Interviewer: The target is a bacterial nucleotidyltransferase domain-containing protein.

Target sequence: MNIINELVKIAKLDKEILALILFGSITRQENLNDSDVDICIILKSREYSAKHLSYKKLKYLKEFNLDIQIFQQLPIYIKKRVMKEGKILFCKDEDEMYKIAFKTMEEFTDFEHIYRDYLKEVAHAG

Starting minibinder: MSKKWEFSQKLFDILDKFFEALEKAGNSEEREEVFRKYLKKMKKRLEKAGLEEDFAKYEELMLKALKR

Modelled complex:
Amino acid sequence: MNIINELVKIAKLDKEILALILFGSITRQENLNDSDVDICIILKSREYSAKHLSYKKLKYLKEFNLDIQIFQQLPIYIKKRVMKEGKILFCKDEDEMYKIAFKTMEEFTDFEHIYRDYLKEVAHAG
Amino acid sequence: MSKKWEFSQKLFDILDKFFEALEKAGNSEEREEVFRKYLKKMKKRLEKAGLEEDFAKYEELMLKALKR
């Protein structure tokens, strides 16, 4: 409780952060190295290098004893779960969040589509 | 104050159920019935939220899934 409230205060001051999402790790037993996710940071829409994303994650992990992930680093099926099942701790721009949610819907639909086609092609070619 | 987050979560739920129902459909006629059912649900939710202008992009997304 107090640690999450402190995180919210600090994260609100971070101009790159769009939202903090509380996300239950138990429902995420699929292959993301089985790490638990309690807090998901969603950054504002722009391009970030992998190094920048990792640095941002480390910044918060060093200060808070919480399981923290950056949304933009997550596999698509975990991004979908965050969007579908997460609880907002705060959000700075709900219109931007809706656009990110839709983009996640598109990406997930394409992922399933492409994966199923690949499996059919491998099965028939083999 | 906008409640778009909670609304988007409802749309994800509709989409998941749509994908699940498509997987269970045994032929193309059943798949089209599933598509029409869930497209109607999607349209109703968008209308209720004042987002009917977004219907075309959700329809396009769902058509991709139907065709596969």

Designer: All structures and outcomes here are computed, not measured.

Interviewer: The first design makes the swaps K57Y and Y58V. Both original residues touch target Phe102, and binder Tyr58 also meets target Met105 and hydrogen-bonds to Tyr98. True or false: it binds about as well as the start?

Designer: False; predicted binding is worse, so the start remains the incumbent. The new Tyr57 hydrogen-bonds to target Glu106, but valine keeps only Phe102. Losing the original ring's contacts probably outweighs the gain.

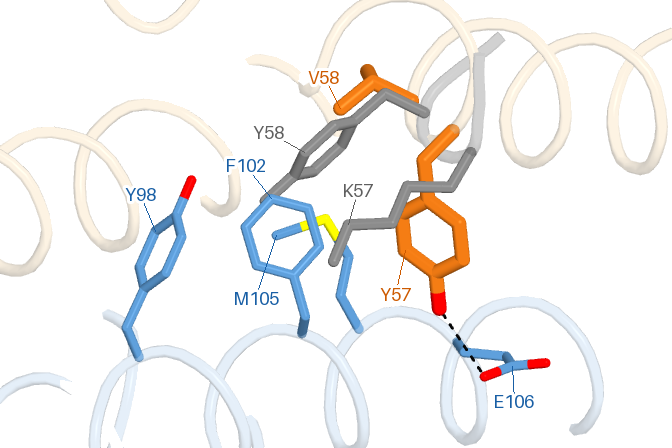
K57Y and Y58V, with old side chains gray, new ones orange, and target Tyr98, Phe102, Met105 and Glu106 blue. Each close-up shows one of several predicted models, with close polar atoms joined by dashes; the text counts only contacts that most of the models share.

Interviewer: Do D13F and D54K make the binder stickier? Its Asp13 grazes target Lys84, and its Asp54 hydrogen-bonds to target Tyr98.

Designer: No, it is predicted to be far less sticky. Lysine rests against Tyr98 but cannot accept its hydrogen bond, a likely cost. Phenylalanine still only grazes Lys84.

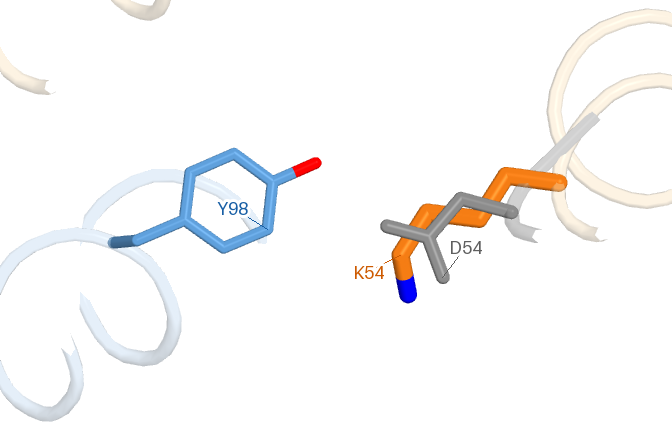
D54K beside target Tyr98.

Interviewer: Would K3I with W5F help or hurt? Binder Lys3 makes a backbone hydrogen bond to target Glu94, while the tryptophan nestles among target Ile21, Met83, Gly86, Ile88 and Met97.

Designer: Neither, really, as modelled. Isoleucine makes no lasting contact, and phenylalanine keeps Met83, Ile88 and Met97. A smaller ring seems sufficient for this hydrophobic patch.

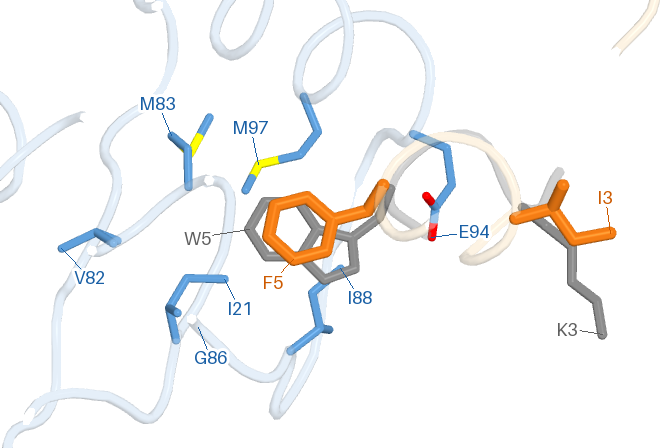
K3I and W5F near target Met83, Ile88, Glu94 and Met97.

Interviewer: Any binding benefit from L51A and L61F, in the third helix? The first leucine touches target Tyr98; the second, Phe102, Met105, Glu106 and Thr109.

Designer: None; they are a large predicted liability. Alanine loses Tyr98 and phenylalanine loses Thr109. Either the lost packing or a poorly fitting ring could be responsible.

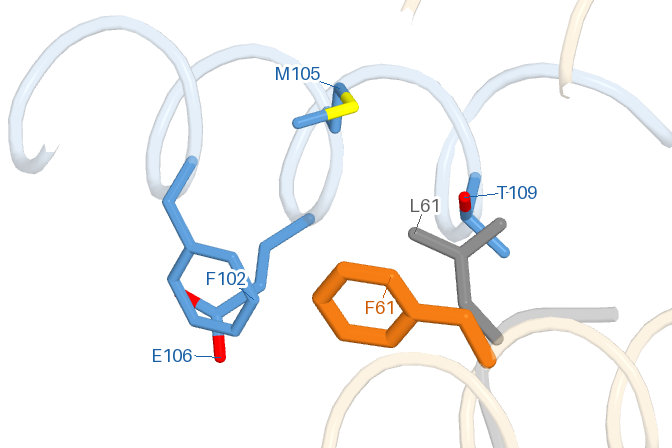
L61F against target Phe102, Met105, Glu106 and Thr109.

Interviewer: S2T with L61M changes that same leucine and a loop serine that skims target Glu94. Does this design retain less affinity than the incumbent?

Designer: No, predicted affinity is about the same. Threonine adds a backbone hydrogen bond to Glu94. Methionine, flexible and hydrophobic, keeps every partner except target Phe102, apparently an adequate substitute.

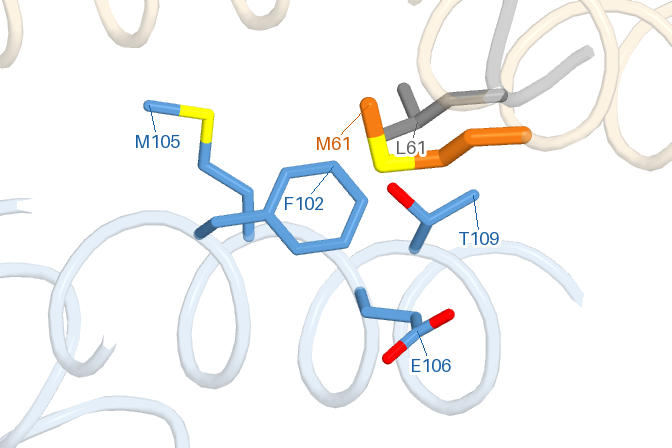
L61M against target Phe102, Met105, Glu106 and Thr109.

Interviewer: Take L46Y with D54K. Binder Leu46, in the second helix, hardly reaches target Tyr98, the aspartate's hydrogen-bond partner. This design and the incumbent bind about equally: true or false?

Designer: False; computed binding is far worse. The binder shifts, tyrosine reaches target Phe102 and Met105, and both new residues bond to target Glu106. That apparently cannot make up for the contacts lost at Tyr98 and elsewhere.

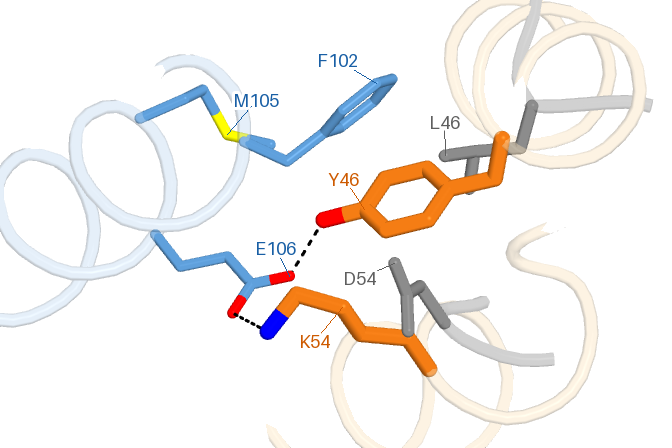
L46Y and D54K near target Phe102, Met105 and Glu106, with the old binder overlaid on the new pose.

Interviewer: Do Q9Y and Y58L make it stickier? Binder Gln9 hydrogen-bonds to the target backbone at Met83, Lys84 and Gly86; binder Tyr58 engages target Tyr98, Phe102 and Met105.

Designer: No, less sticky in the prediction. The new tyrosine merely leans on Lys84, and leucine scarcely reaches Phe102. Both positions lose their hydrogen bonds, so either may contribute.

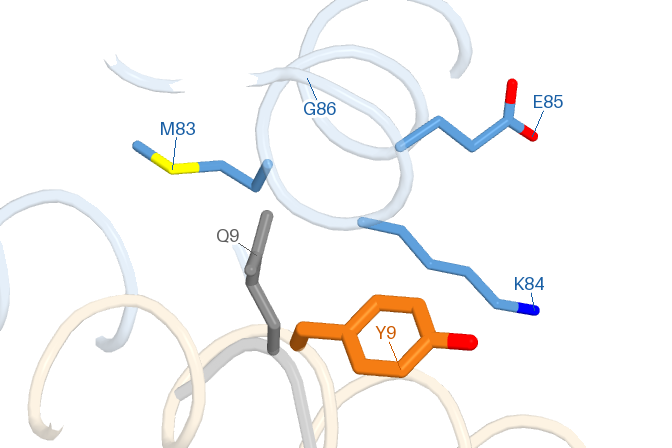
Q9Y beside target Met83, Lys84, Glu85 and Gly86.

Interviewer: Would K4R with D13H help or hurt? Binder Lys4 forms a salt bridge with target Asp95 and lies against Tyr98; the aspartate brushes target Lys84.

Designer: Neither, by prediction. Arginine keeps the positive charge and both contacts, while histidine stays peripheral, which probably explains the tie.

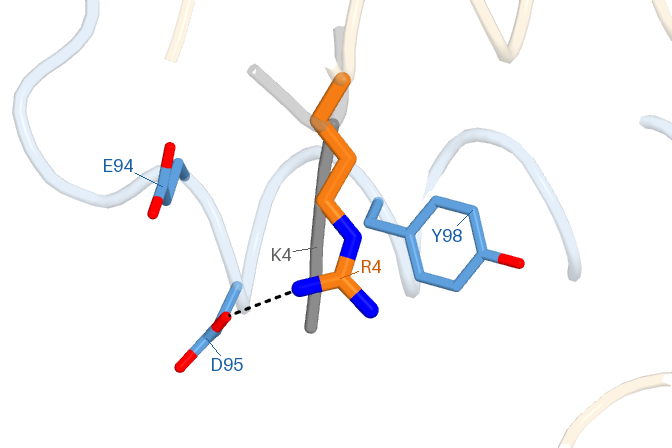
K4R near target Glu94, Asp95 and Tyr98.

Interviewer: Any benefit from S2R and K57I? The serine skims target Glu94, and the lysine rests on target Phe102.

Designer: None; the pair is a predicted liability. The new residues make much the same contacts, offering little explanation. The cost may be indirect, since binder Leu61 loses target Phe102 and Met105.

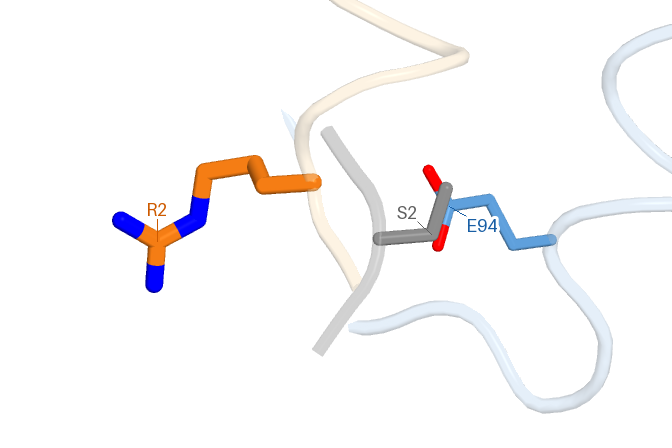
S2R near target Glu94, with the old binder overlaid on the new pose.

Interviewer: S2Y with R68H replaces that serine and the binder's terminal arginine, which touches and hydrogen-bonds to target His113. Does this design retain less affinity?

Designer: No, it is predicted to hold more, and replaces the start as incumbent. Tyrosine lies against target Ile88, Phe90, Cys91 and Glu94 and hydrogen-bonds to Cys91's backbone, while histidine preserves arginine's contacts. Covering that target strand plausibly helps, though neither swap is tested alone.

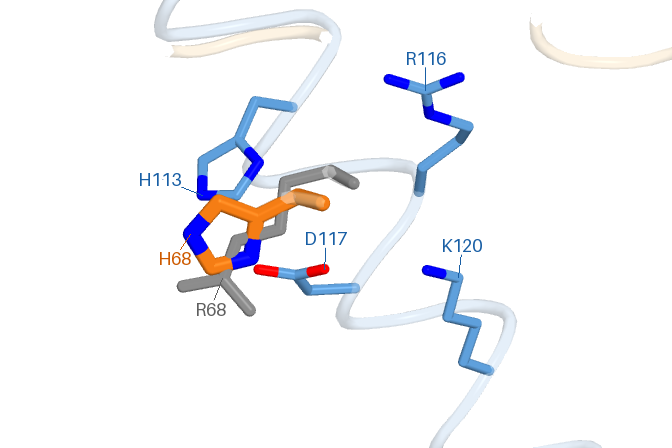
R68H near target His113, Arg116, Asp117 and Lys120.

Interviewer: From there, Y2R and L51F replace the tyrosine on that strand and the leucine on target Tyr98. True or false: binding stays about equal?

Designer: False; modelled binding is worse. Arginine only grazes target Glu94, phenylalanine hardly meets Tyr98, and two nearby backbone hydrogen bonds to Glu94 disappear. An opposite charge seems no substitute for close packing.

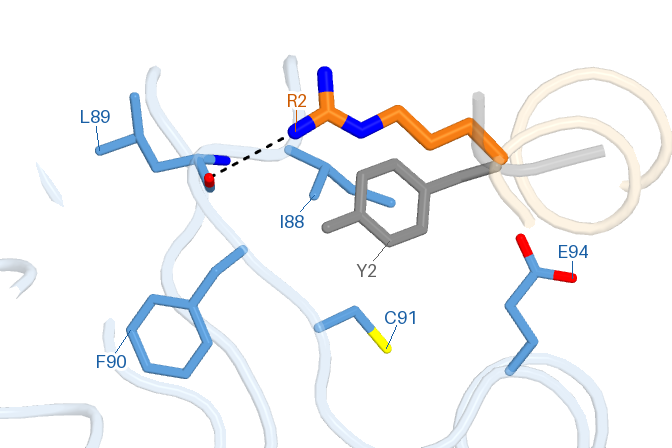
Y2R beside target Ile88, Phe90, Cys91 and Glu94.

Interviewer: Is Y2R with F12I stickier? Besides that tyrosine, it replaces a first-helix ring touching target Lys80, Met83, Lys84, Thr104 and Met105.

Designer: No, it is expected to be less sticky. The strand contacts vanish again, and the smaller isoleucine misses Lys80 and Thr104. Both losses may matter.

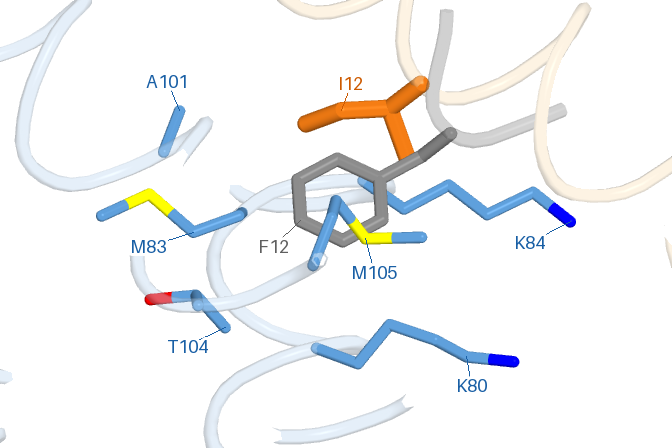
F12I among target Lys80, Met83, Lys84, Thr104 and Met105.

Interviewer: Would F12L with H68E help or hurt? They replace that same ring and the histidine bonded to target His113.

Designer: Hurt, the prediction says. Leucine misses target Thr104 and Met105, and glutamate nearly loses His113. Phenylalanine may span the two target helices better than either smaller replacement, though the accompanying swaps cloud this.

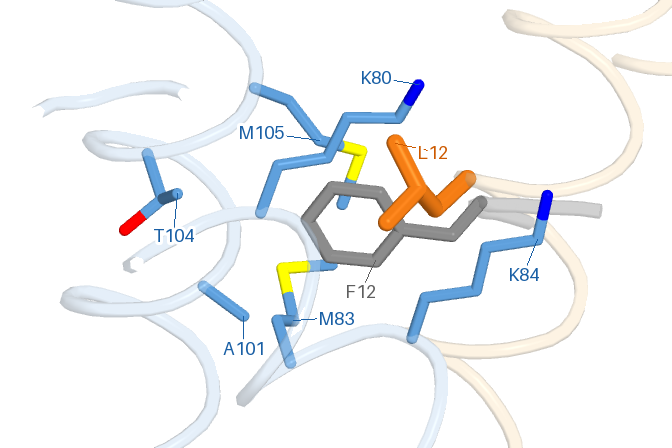
F12L among target Lys80, Met83, Lys84, Thr104 and Met105.

Interviewer: Any benefit from Y2I and D54I, replacing the tyrosine on the strand and the aspartate bonded to target Tyr98?

Designer: None; the computed penalty is large. Binder Ile2 only skims target Glu94, and binder Ile54 touches Tyr98 without a hydrogen bond. As with lysine, contact alone seems insufficient there.

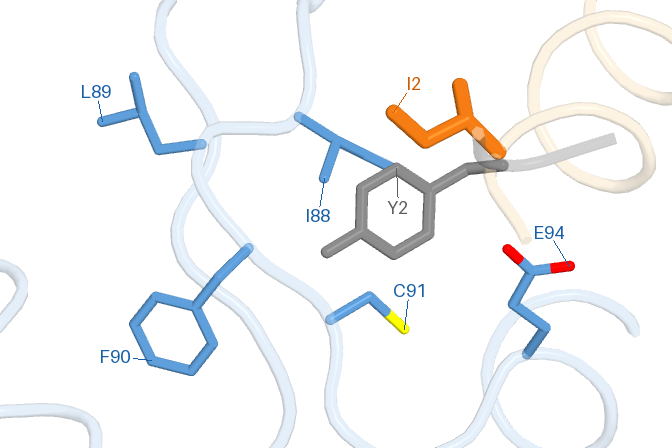
Y2I beside target Ile88, Phe90, Cys91 and Glu94.

Interviewer: Does W5F with F19K retain less affinity? The tryptophan covers its hydrophobic patch and hydrogen-bonds to target Gly86's backbone; binder Phe19 touches target Phe108 and Thr109.

Designer: No, it holds more predicted affinity and becomes the incumbent. The smaller ring keeps target Met83, Ile88 and Met97, while lysine hydrogen-bonds to Thr109 and forms a salt bridge with target Glu112. The earlier tie involving W5F hints that these polar bonds matter, without isolating them.

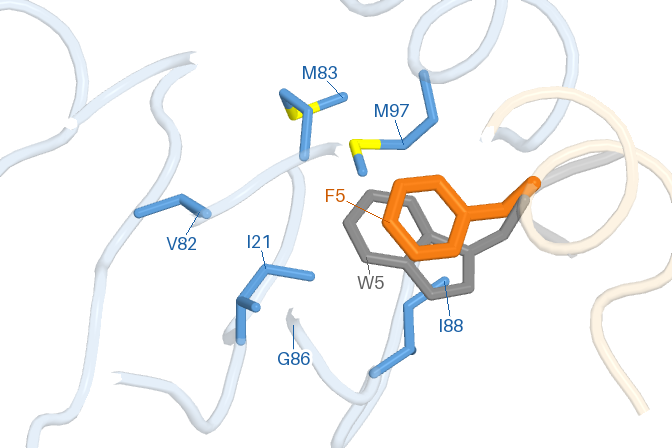
W5F among target Ile21, Met83, Gly86, Ile88 and Met97.

Interviewer: Y2L and S8F replace the tyrosine on the strand and a serine against target Tyr98. True or false: this binds about as well as the incumbent?

Designer: False; predicted binding is far worse. Leucine loses target Phe90 and the Cys91 hydrogen bond. Phenylalanine adds target Ala101, Phe102 and Met105, but binder Tyr58 stops packing against Tyr98, which suggests crowding.

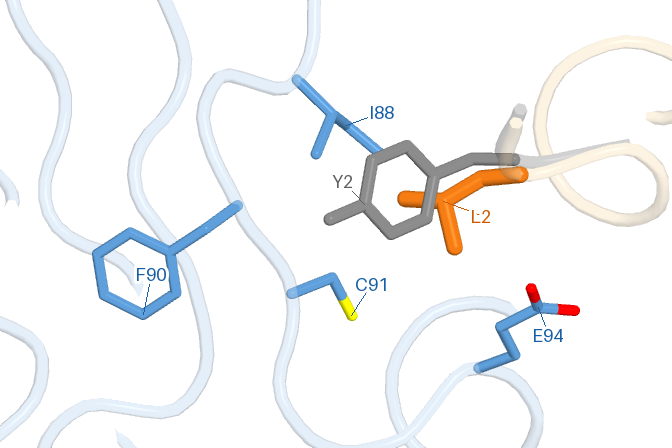
Y2L beside target Ile88, Phe90, Cys91 and Glu94.

Interviewer: Which design is best overall?

Designer: The one carrying S2Y, W5F, F19K and R68H. It is predicted to bind far better than the start, with a confidently modelled interface.

Final sequence: MYKKFEFSQKLFDILDKFKEALEKAGNSEEREEVFRKYLKKMKKRLEKAGLEEDFAKYEELMLKALKH

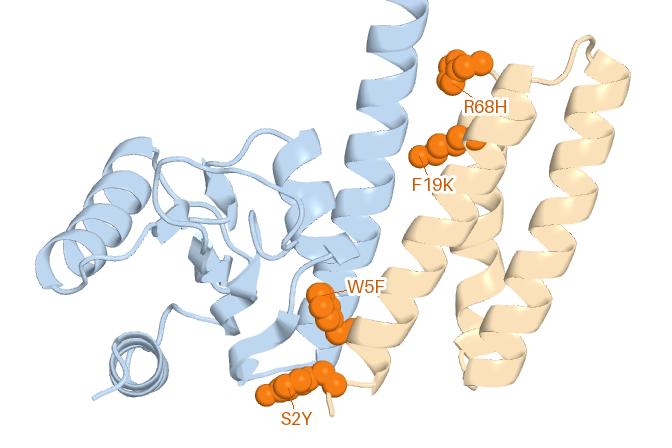
The final complex, with the target pale blue, the binder pale orange and side chains that differ from the start as orange spheres.

Interviewer: What does this target want from a binder?

Designer: The predictions favor aromatic rings early in the binder: tyrosine at 2 against the target strand, and phenylalanine at 5 and 12 around target Met83. Along the first helix they favor binder Gln9 bonding to the target backbone, a positive residue at 4 facing target Asp95, and lysine at 19 facing target Glu112.

In the binder's third helix they favor Leu51, Asp54 and Tyr58 gathered around target Tyr98, with leucine or methionine at 61. Because the swaps come in pairs, individual roles remain inferences. Still, the predictions argue against bulk at binder position 8, smaller side chains at 2, 12 or 58, and especially replacing Asp54, since every design that does so fares far worse.